The target is a carboxypeptidase regulatory-like domain-containing protein from the bacterium Adhaeretor mobilis. Its site spans a strand surface (S47, K59, R61, L63, E85), a largely helical stretch from D87 to R94 that includes the aromatic Y90 and Y91, and loops bearing R29, R57 and R58.

Target sequence: MGCGQFAALALLLAVFGGCAEEVRNPNGRVLVTGEVQYNGKPLTGGSASFAVADNRRRKSRGLIKPDGTFIITNVPMGAVVISIETDSMYYGARDMYVEIPKKYTSYDTSGFTGEVKEEDNHFVLKLVDE

The starting binder, a 90-residue miniprotein: EEEEEEDEKDEVIIRRIGRRVYALYVQANDDETQEKFKKLLKALAKFAKKNPKYRKELKKFVKLMLKYDDDDDVGEAHRKRLKKLLKVLQ

The predicted pose of the binder on its target:
């Protein structure tokens, strides 16, 4: 028992440092995946935007693919609010445009909230008319 | 003599460019994808000069992308390029 009884504690701290308690993303931004549905079918385009609920300047967004899925690699951790944007596609990519209810285009009215954690972030966002 | 070539291909071209501009605008966060974004914006500007009927909608496309842009360093680069394009569309 080198270093006496504290050699095990030092080894334990090194093991804990290497095991799982370390933050995998030290800048506080992590991977988020998800899918967007509109009236039970995939939303085929647009973007999803994630913002920290109490600091909306901390945000990230990702493209919604034709199958309705999105992957965002740099989403800030914490309590988030989420919005969906499709309006700009009407002007630049009209063949991909899907009109959605305006409530979903603002963080304050979308109703989409959640918690972004260090790992295992997956969101299902369901939009409906009315 | 050239009537057989210029049917409605302009609409196909602008929608193809627009889809890719939007996709890269939303997710371009490294040098390679930002260079592709720059190239596509140049193609859009060139298209708009040859096809004035699309200038108004392209101007709105750019304005909306500017409205929804991120406020980090990547978004600053996007805003700079989009503002340059907006001046060309005037």
């Amino acid at each position: 028992m080198g270093c006496g009884q504290f050699a095990a504690l030092a080894l334990l701290l090194a093991v804990f440092g290497g095991c799982a308690e370390e933050v995998r993303n030290p800048n506080g931004r992590v991977l988020v995946t998800g899918e967007v549905q509109y009236n039970g079918k995939p939303l085929t385009g647009g973007s999803a935007s994630f913002a920290v609920a109490d600091n909306r300047r901390r945000k990230s967004r990702g493209l919604i693919k034709p199958d309705g899925t999105f992957i965002i690699t740099n989403v800030p951790m914490g309590a988030v609010v989420i919005s969906i944007e499709t309006d700009s596609m009407y002007y630049g990519a009209r063949d991909m445009y899907v009109e959605i209810p305006k409530k979903y285009t603002s963080y304050d009215t979308s109703g989409f909230t959640g918690e972004v954690k260090e790992e295992d972030n997956h969101f299902v966002l369901k939009l409906v008319d009315e | 003599e050239e009537e057989e070539e210029e049917d409605e291909k302009d609409e196909v071209i602008i929608r193809r460019i627009g889809r890719r501009v939007y996709a890269l605008y939303v997710q371009a966060n490294d040098d390679e994808t930002q260079e592709k974004f720059k190239k596509l914006l140049k193609a859009l500007a060139k298209f708009a000069k040859k096809n004035p009927k699309y200038r108004k909608e392209l101007k709105k496309f750019v304005k909306l992308m500017l409205k929804y842009d991120d406020d980090d360093d990547v978004g600053e680069a996007h805003r700079k390029r989009l503002k340059k394009l907006l001046k060309v569309l005037q």

The binder meets the site with helices 1 and 3 and an acidic loop that follows helix 3. All structures here are models, and every effect on binding is a computed estimate that no experiment has tested. Mutations always refer to the binder. Each mutant is made from and compared with the reference, the best design so far.

Y68L+D69N gives a much lower predicted affinity. In the reference, Y68 at the end of helix 3 packs against target E85, and the adjoining D69 forms a salt bridge with target R61, which a neutral amide cannot do. The mutant has no reliable modeled pose, so its contacts cannot show which change matters.

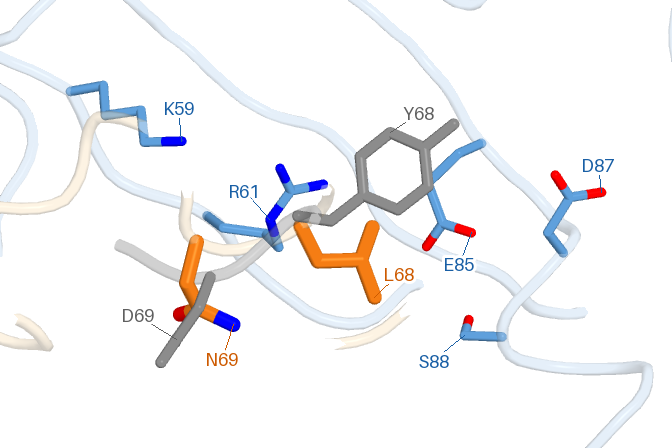
Y68L+D69N near target K59, R61 and E85, with old side chains gray, new ones orange and target residues blue. These views use one predicted model apiece and draw its polar contacts as dashes; the text follows the consensus of the predictions, so the two can differ.

G18N+R19Q, in helix 1, is predicted to be beneficial. G18 only grazes the target, whereas N18 lies against target Y91 and hydrogen-bonds to its backbone. Q19 gives up the arginine's salt bridge with target D95 and its packing on A93 and M96, settling against G92. Neutral amides plausibly suit this exposed backbone, though neither can be credited alone. The mutant becomes the reference.

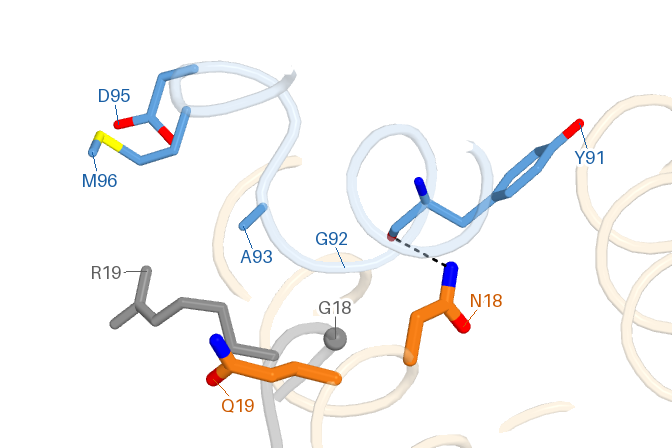
G18N+R19Q beside target Y91, G92, A93, D95 and M96.

With E57F+M65Q, both in helix 3, predicted affinity falls sharply. E57 packs on target Y91 and pairs with R94, a charge interaction unavailable to phenylalanine. M65 has no steady target contact but might support the binder's fold. No dependable pose emerges to distinguish these explanations.

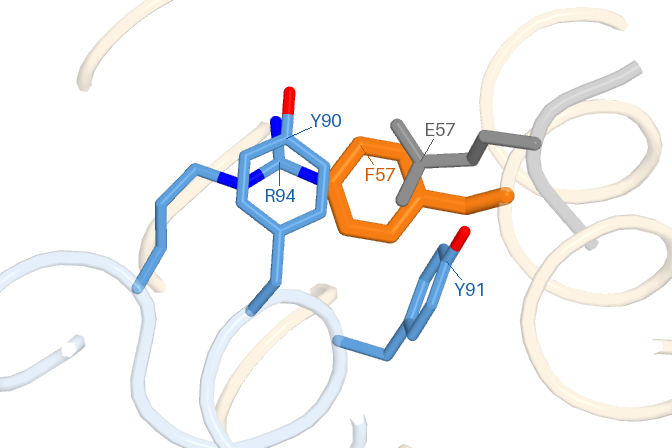
E57F, overlaid on the reference pose, near target Y90, Y91 and R94.

Predicted affinity is higher for Y68L+D73E+V74D. L68 preserves the tyrosine's packing on target R61 and E85 and its backbone hydrogen bond to R61. Loop positions 73 and 74, previously unengaged, now meet the target's arginines: E73 forms salt bridges with R29 and R58 and a backbone hydrogen bond with R57, while D74 pairs with R29. Binder D71 also pairs with target K59. Charge complementarity is the likely source of the gain, although the mutations are not separated. All three are carried into the new reference.

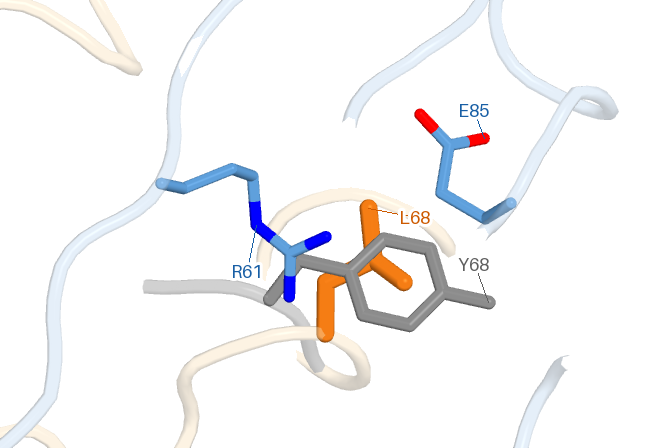
Y68L beside target R61 and E85.

R15W+F61K is predicted to be strongly deleterious. R15, in helix 1, hydrogen-bonds to the backbone of target Y90 and Y91, whereas tryptophan finds no lasting contact. K61, in helix 3, still packs on target Y91 and reaches the S88 backbone, but the binder shifts and N18 loses its hold on Y91. Removing the arginine's hydrogen-bond donors may unseat helix 1.

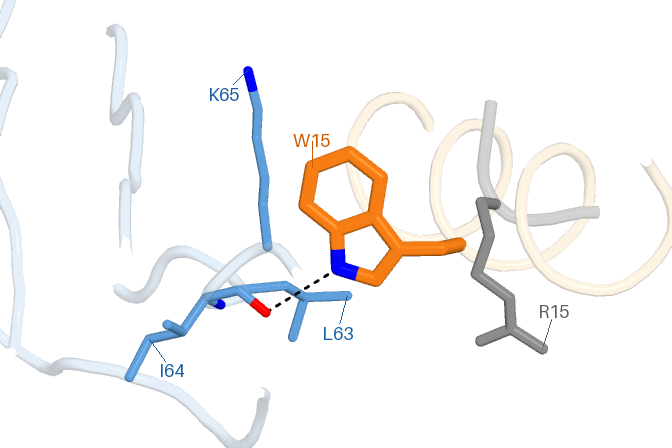
R15W, with the reference binder overlaid on the mutant pose, near target L63, I64 and K65.

E57F+M65Q+D69N also has a far lower predicted affinity. It removes the carboxylates that pair with target R94 and R61, and no trustworthy pose results. The combination contains a pair of mutations that already fared poorly, so it says little about D69N itself.

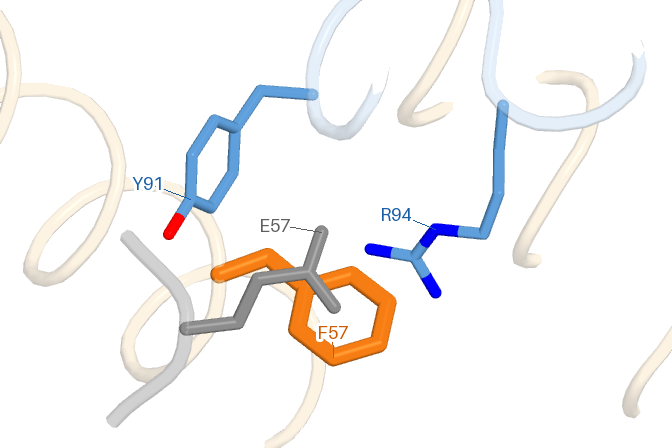
E57F, superposed on the reference pose, beside target Y91 and R94.

K9R+E57F+K60D is predicted to be neutral. Position 9, in helix 1, stays clear of the target. F57 trades the salt bridge with target R94 for packing on Y90 as well as Y91, and nearby D60 still touches Y91, though binder R15 and N18 lose some contact with it. Phenylalanine can therefore be accommodated at 57. This casts suspicion on M65Q in the earlier mutants, unless K60D is compensating here.

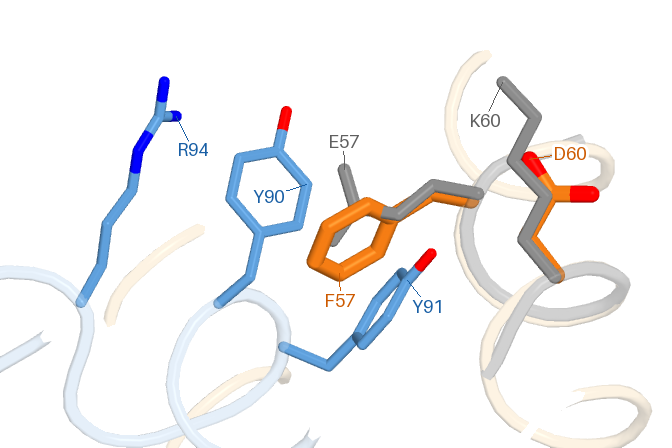
E57F+K60D beside target Y90, Y91 and R94.

For A23L+E57R, predicted affinity is much lower. A23, in helix 1, brushes target L63, but the larger leucine makes no steady contact. R57 hydrogen-bonds to the target Y91 backbone yet places a positive charge beside R94. Repulsion could explain why the pose shifts and binder R15 leaves the Y90 and Y91 backbone for D95.

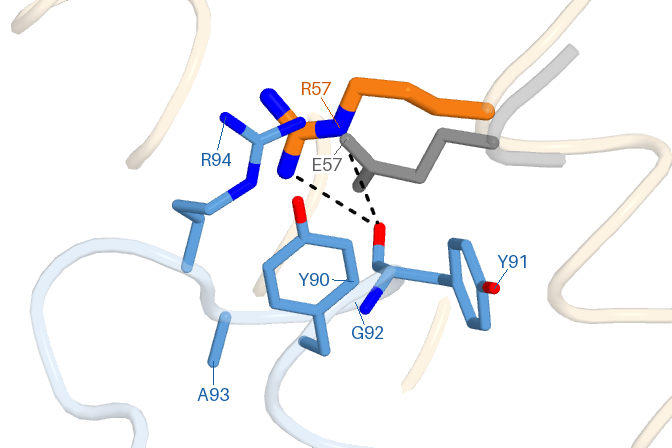
E57R near target Y90 to R94, with the reference binder overlaid on the mutant pose.

E2P+Q19L+Y22W, all in helix 1, is predicted to be highly deleterious. Position 2 is outside the interface. L19 packs on target M89 and G92 but lacks the glutamine's hydrogen bond to the G92 backbone. W22 retains packing on target L63 and S88 while losing the tyrosine's hydrogen bonds to S47 and E85. The binder moves and R15 loses its backbone partners, perhaps because the indole is too bulky.

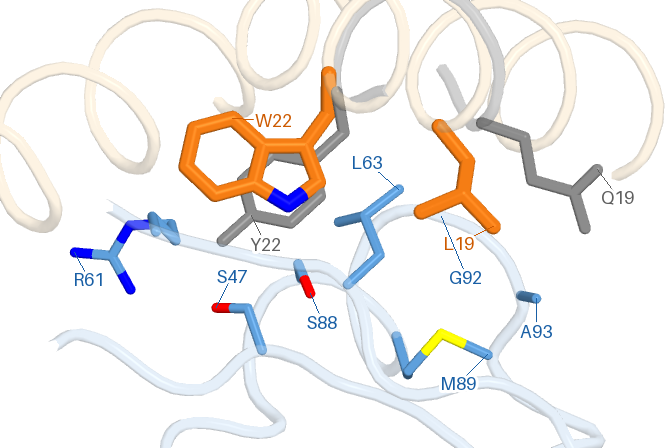
Q19L+Y22W among target S47, R61, L63, S88, M89 and G92.

R15D+D71N+E73Q lowers predicted affinity greatly. D15 gains a salt bridge with target R94 but cannot donate the arginine's hydrogen bonds. In the loop, N71 and Q73 forfeit the salt bridges with target K59, R29 and R58 and scarcely reach the surface. The pose changes, and the new ion pair evidently cannot offset losses at both ends of the site.

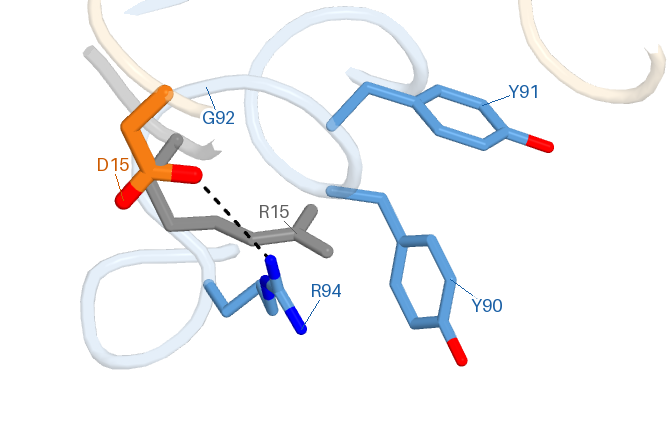
R15D beside target Y90, Y91, G92 and R94.

A large drop in predicted affinity accompanies E11Y+E57N+L68F. E11, in helix 1, and E57 both pair with target R94, and both salt bridges disappear. F68 still packs on target R61 and E85 but loses the backbone hydrogen bond to R61. Binder R15 detaches from the Y90 and Y91 backbone in a shifted pose, possibly because the flanking acids normally offset its closeness to target R94.

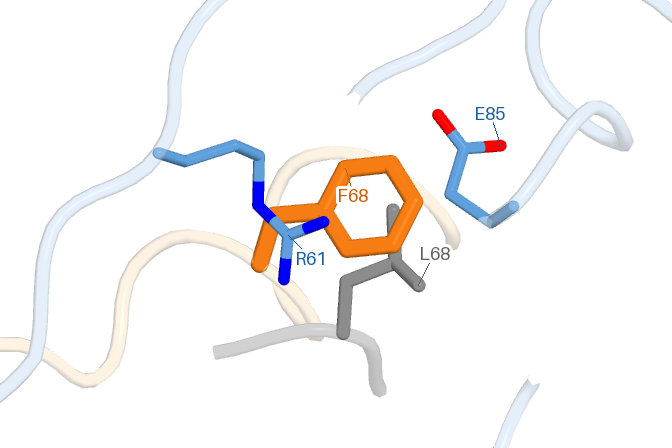
L68F beside target R61 and E85.

E57F+K60D leaves predicted affinity essentially unchanged. F57 again lies against target Y90 and Y91, with D60 on Y91. Added aromatic packing may balance the lost salt bridge and loosened helix 1 contacts. The matching result with and without K9R indicates that this remote mutation contributes little.

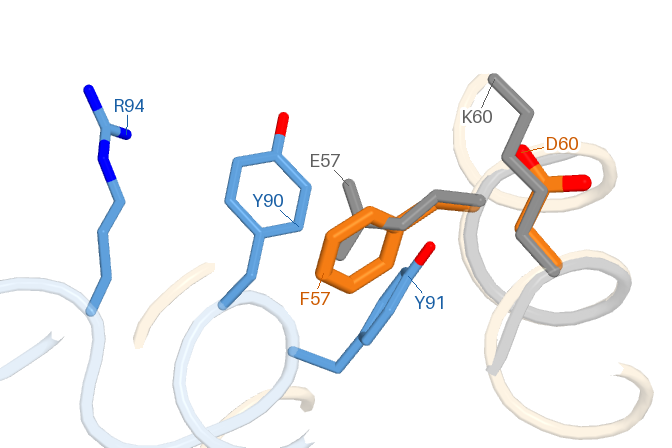
E57F+K60D at target Y90, Y91 and R94.

F61Y+L64R+D69S is predicted to be severely deleterious. In helix 3, F61 rests on target Y91 and L64 on D87, S88 and Y91. The mutant brings a hydroxyl and a charge into this packed region and removes D69's salt bridge with target R61. Burying polar groups may be costly, but the pose is too uncertain to tell.

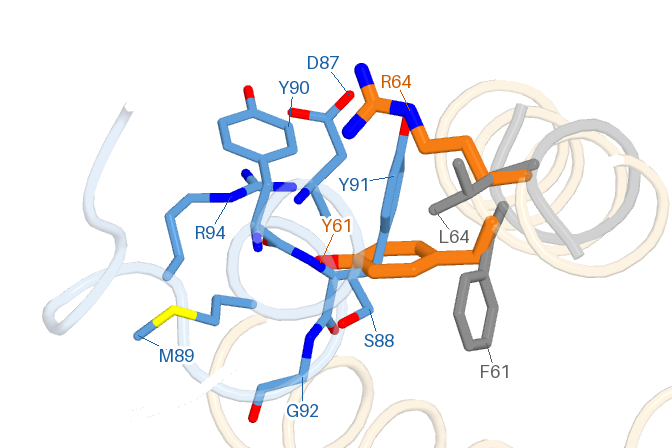
F61Y+L64R, overlaid on the reference pose, near target D87 to G92 and R94.

E11D+Y22F+V26A, in helix 1, is predicted to be neutral. The shorter D11 no longer reaches target R94. F22 loses the hydrogen bonds to target S47 and E85 but keeps the packing on S47, L63 and S88, and A26 still touches R61 and L63. The ring at 22 thus appears more important than its hydroxyl.

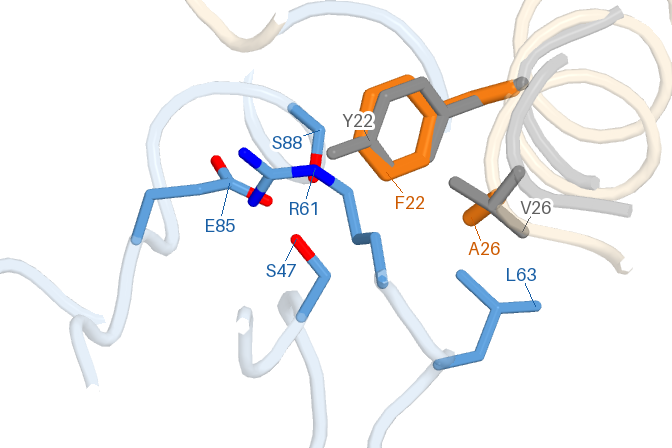
Y22F+V26A against target S47, R61, L63, E85 and S88.

Predicted affinity is far lower with E57R+K60R+D71E. Both new arginines sit close to target R94, and E71, despite keeping its charge, loses the salt bridge with target K59. The binder shifts and R15 releases the Y90 and Y91 backbone. As with the previous E57R mutant, crowding of positive charge is a reasonable explanation.

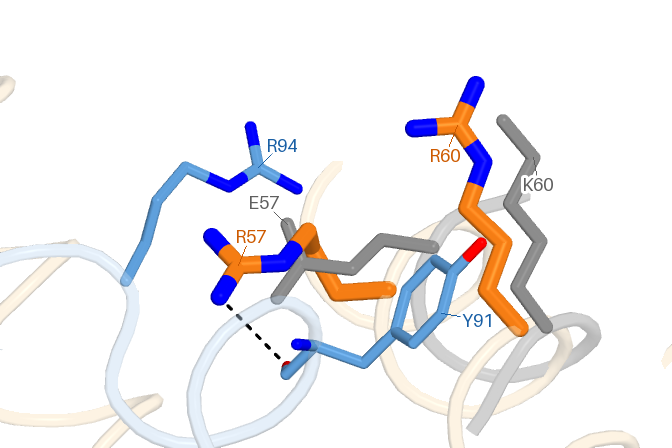
E57R+K60R near target Y91 and R94, with the reference binder overlaid on the mutant pose.

L64F+L68F is predicted to be strongly deleterious. F64 touches the same target residues as the leucine, but F68 loses R61 and keeps only E85. The pose moves, and binder R15 again loses its backbone hydrogen bonds. Two rings may pry helix 3 out of position. Since tyrosine fits at 68 in the starting design, ring size there is unlikely to be the whole explanation.

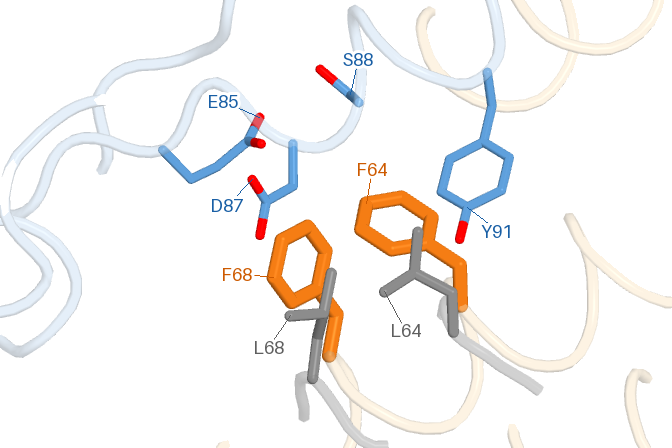
L64F+L68F near target E85, D87, S88 and Y91, with the reference binder overlaid on the mutant pose.

E57Y+L68I+E73R brings a much lower predicted affinity. Y57 packs on target Y91 without pairing with R94, and the β-branched I68 keeps its backbone hydrogen bond but loses its packing on target R61 and E85. R73 abandons the target's arginine cluster altogether, and binder D71 parts from target K59. The charge reversal probably repels the loop.

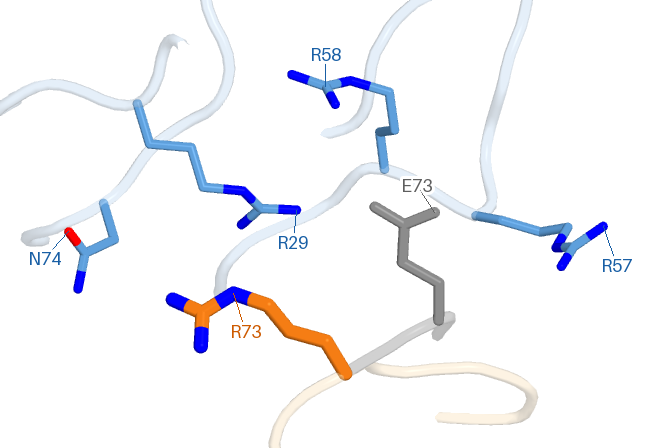
E73R near target R29, R57, R58 and N74.

With A23V+K60R+D72N, predicted affinity stays about the same. V23 packs more fully on target L63, R60 keeps the lysine's contact with Y91, and N72 rests on K59 as the aspartate does. D72 forms no salt bridge in the reference, which may be why its charge is dispensable.

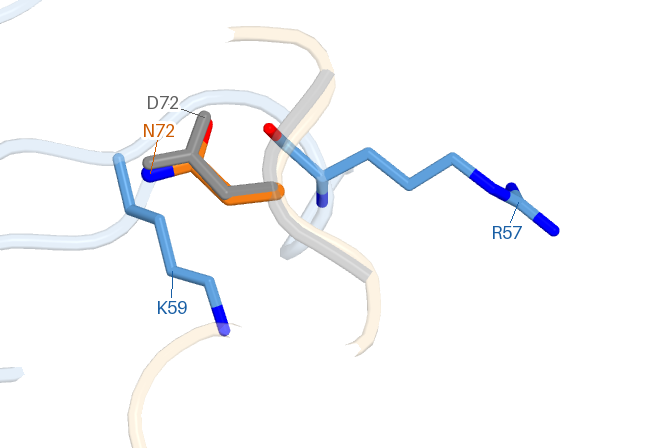
D72N beside target R57 and K59.

E11T+R15K is predicted to be highly deleterious. T11 loses the salt bridge with target R94. K15 packs on target G92 and A93 and pairs with D95 instead of hydrogen-bonding to the Y90 and Y91 backbone. Because E11D loses the same salt bridge in a neutral mutant, R15K is the likelier cause, suggesting that positive charge alone cannot replace the guanidinium group.

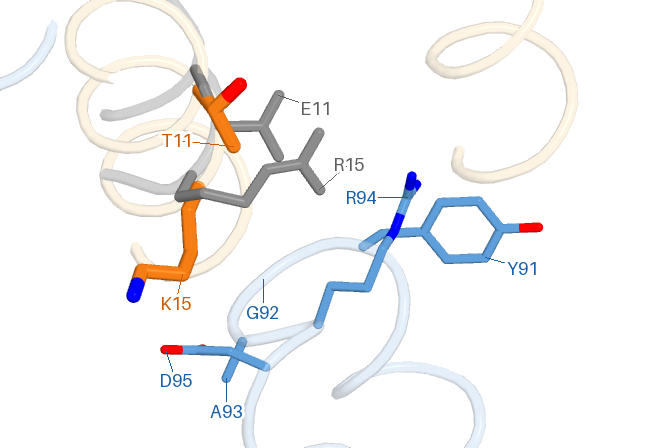
E11T+R15K near target Y91 to D95, with the reference binder overlaid on the mutant pose.

The best design overall carries G18N+R19Q+Y68L+D73E+V74D. Its modeled interface is confident, and its predicted affinity is much higher than that of the starting binder.

Final sequence: EEEEEEDEKDEVIIRRINQRVYALYVQANDDETQEKFKKLLKALAKFAKKNPKYRKELKKFVKLMLKLDDDDEDGEAHRKRLKKLLKVLQ

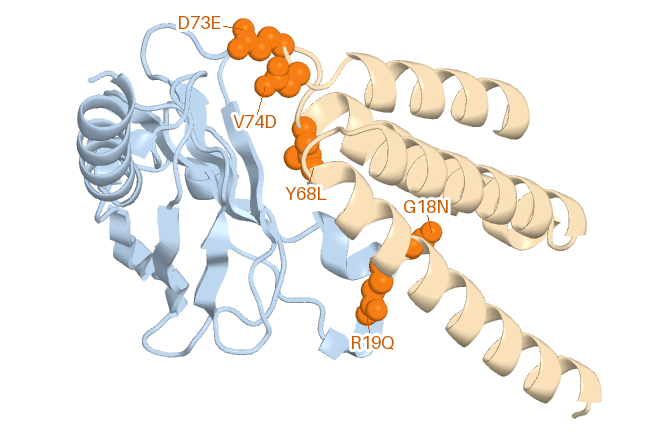
The final complex, with the target pale blue, the binder pale orange and side chains that differ from the start as orange spheres.

The predictions favor a binder that holds both ends of this site. At one end, binder R15, N18 and Q19 hydrogen-bond to the backbone of target Y90 to G92, while E11 and E57 pair with target R94. In the middle, they favor a tyrosine or phenylalanine at binder position 22, a small nonpolar residue at 26, phenylalanine at 61 and leucines at 64 and 68. At the other end, binder D69, D71, E73 and D74 complement target R61, K59, R58 and R29.

Binder positions 9, 60 and 72 tolerate the changes seen in neutral mutants, as does 57 when phenylalanine is accompanied by D60. The models argue against replacing R15, placing arginine at 57 or 73, stripping the loop of its paired acids, altering M65 to glutamine, and adding bulk at 22 or 64. These mutations are seen only in combinations, so the broad pattern is more secure than any single assignment.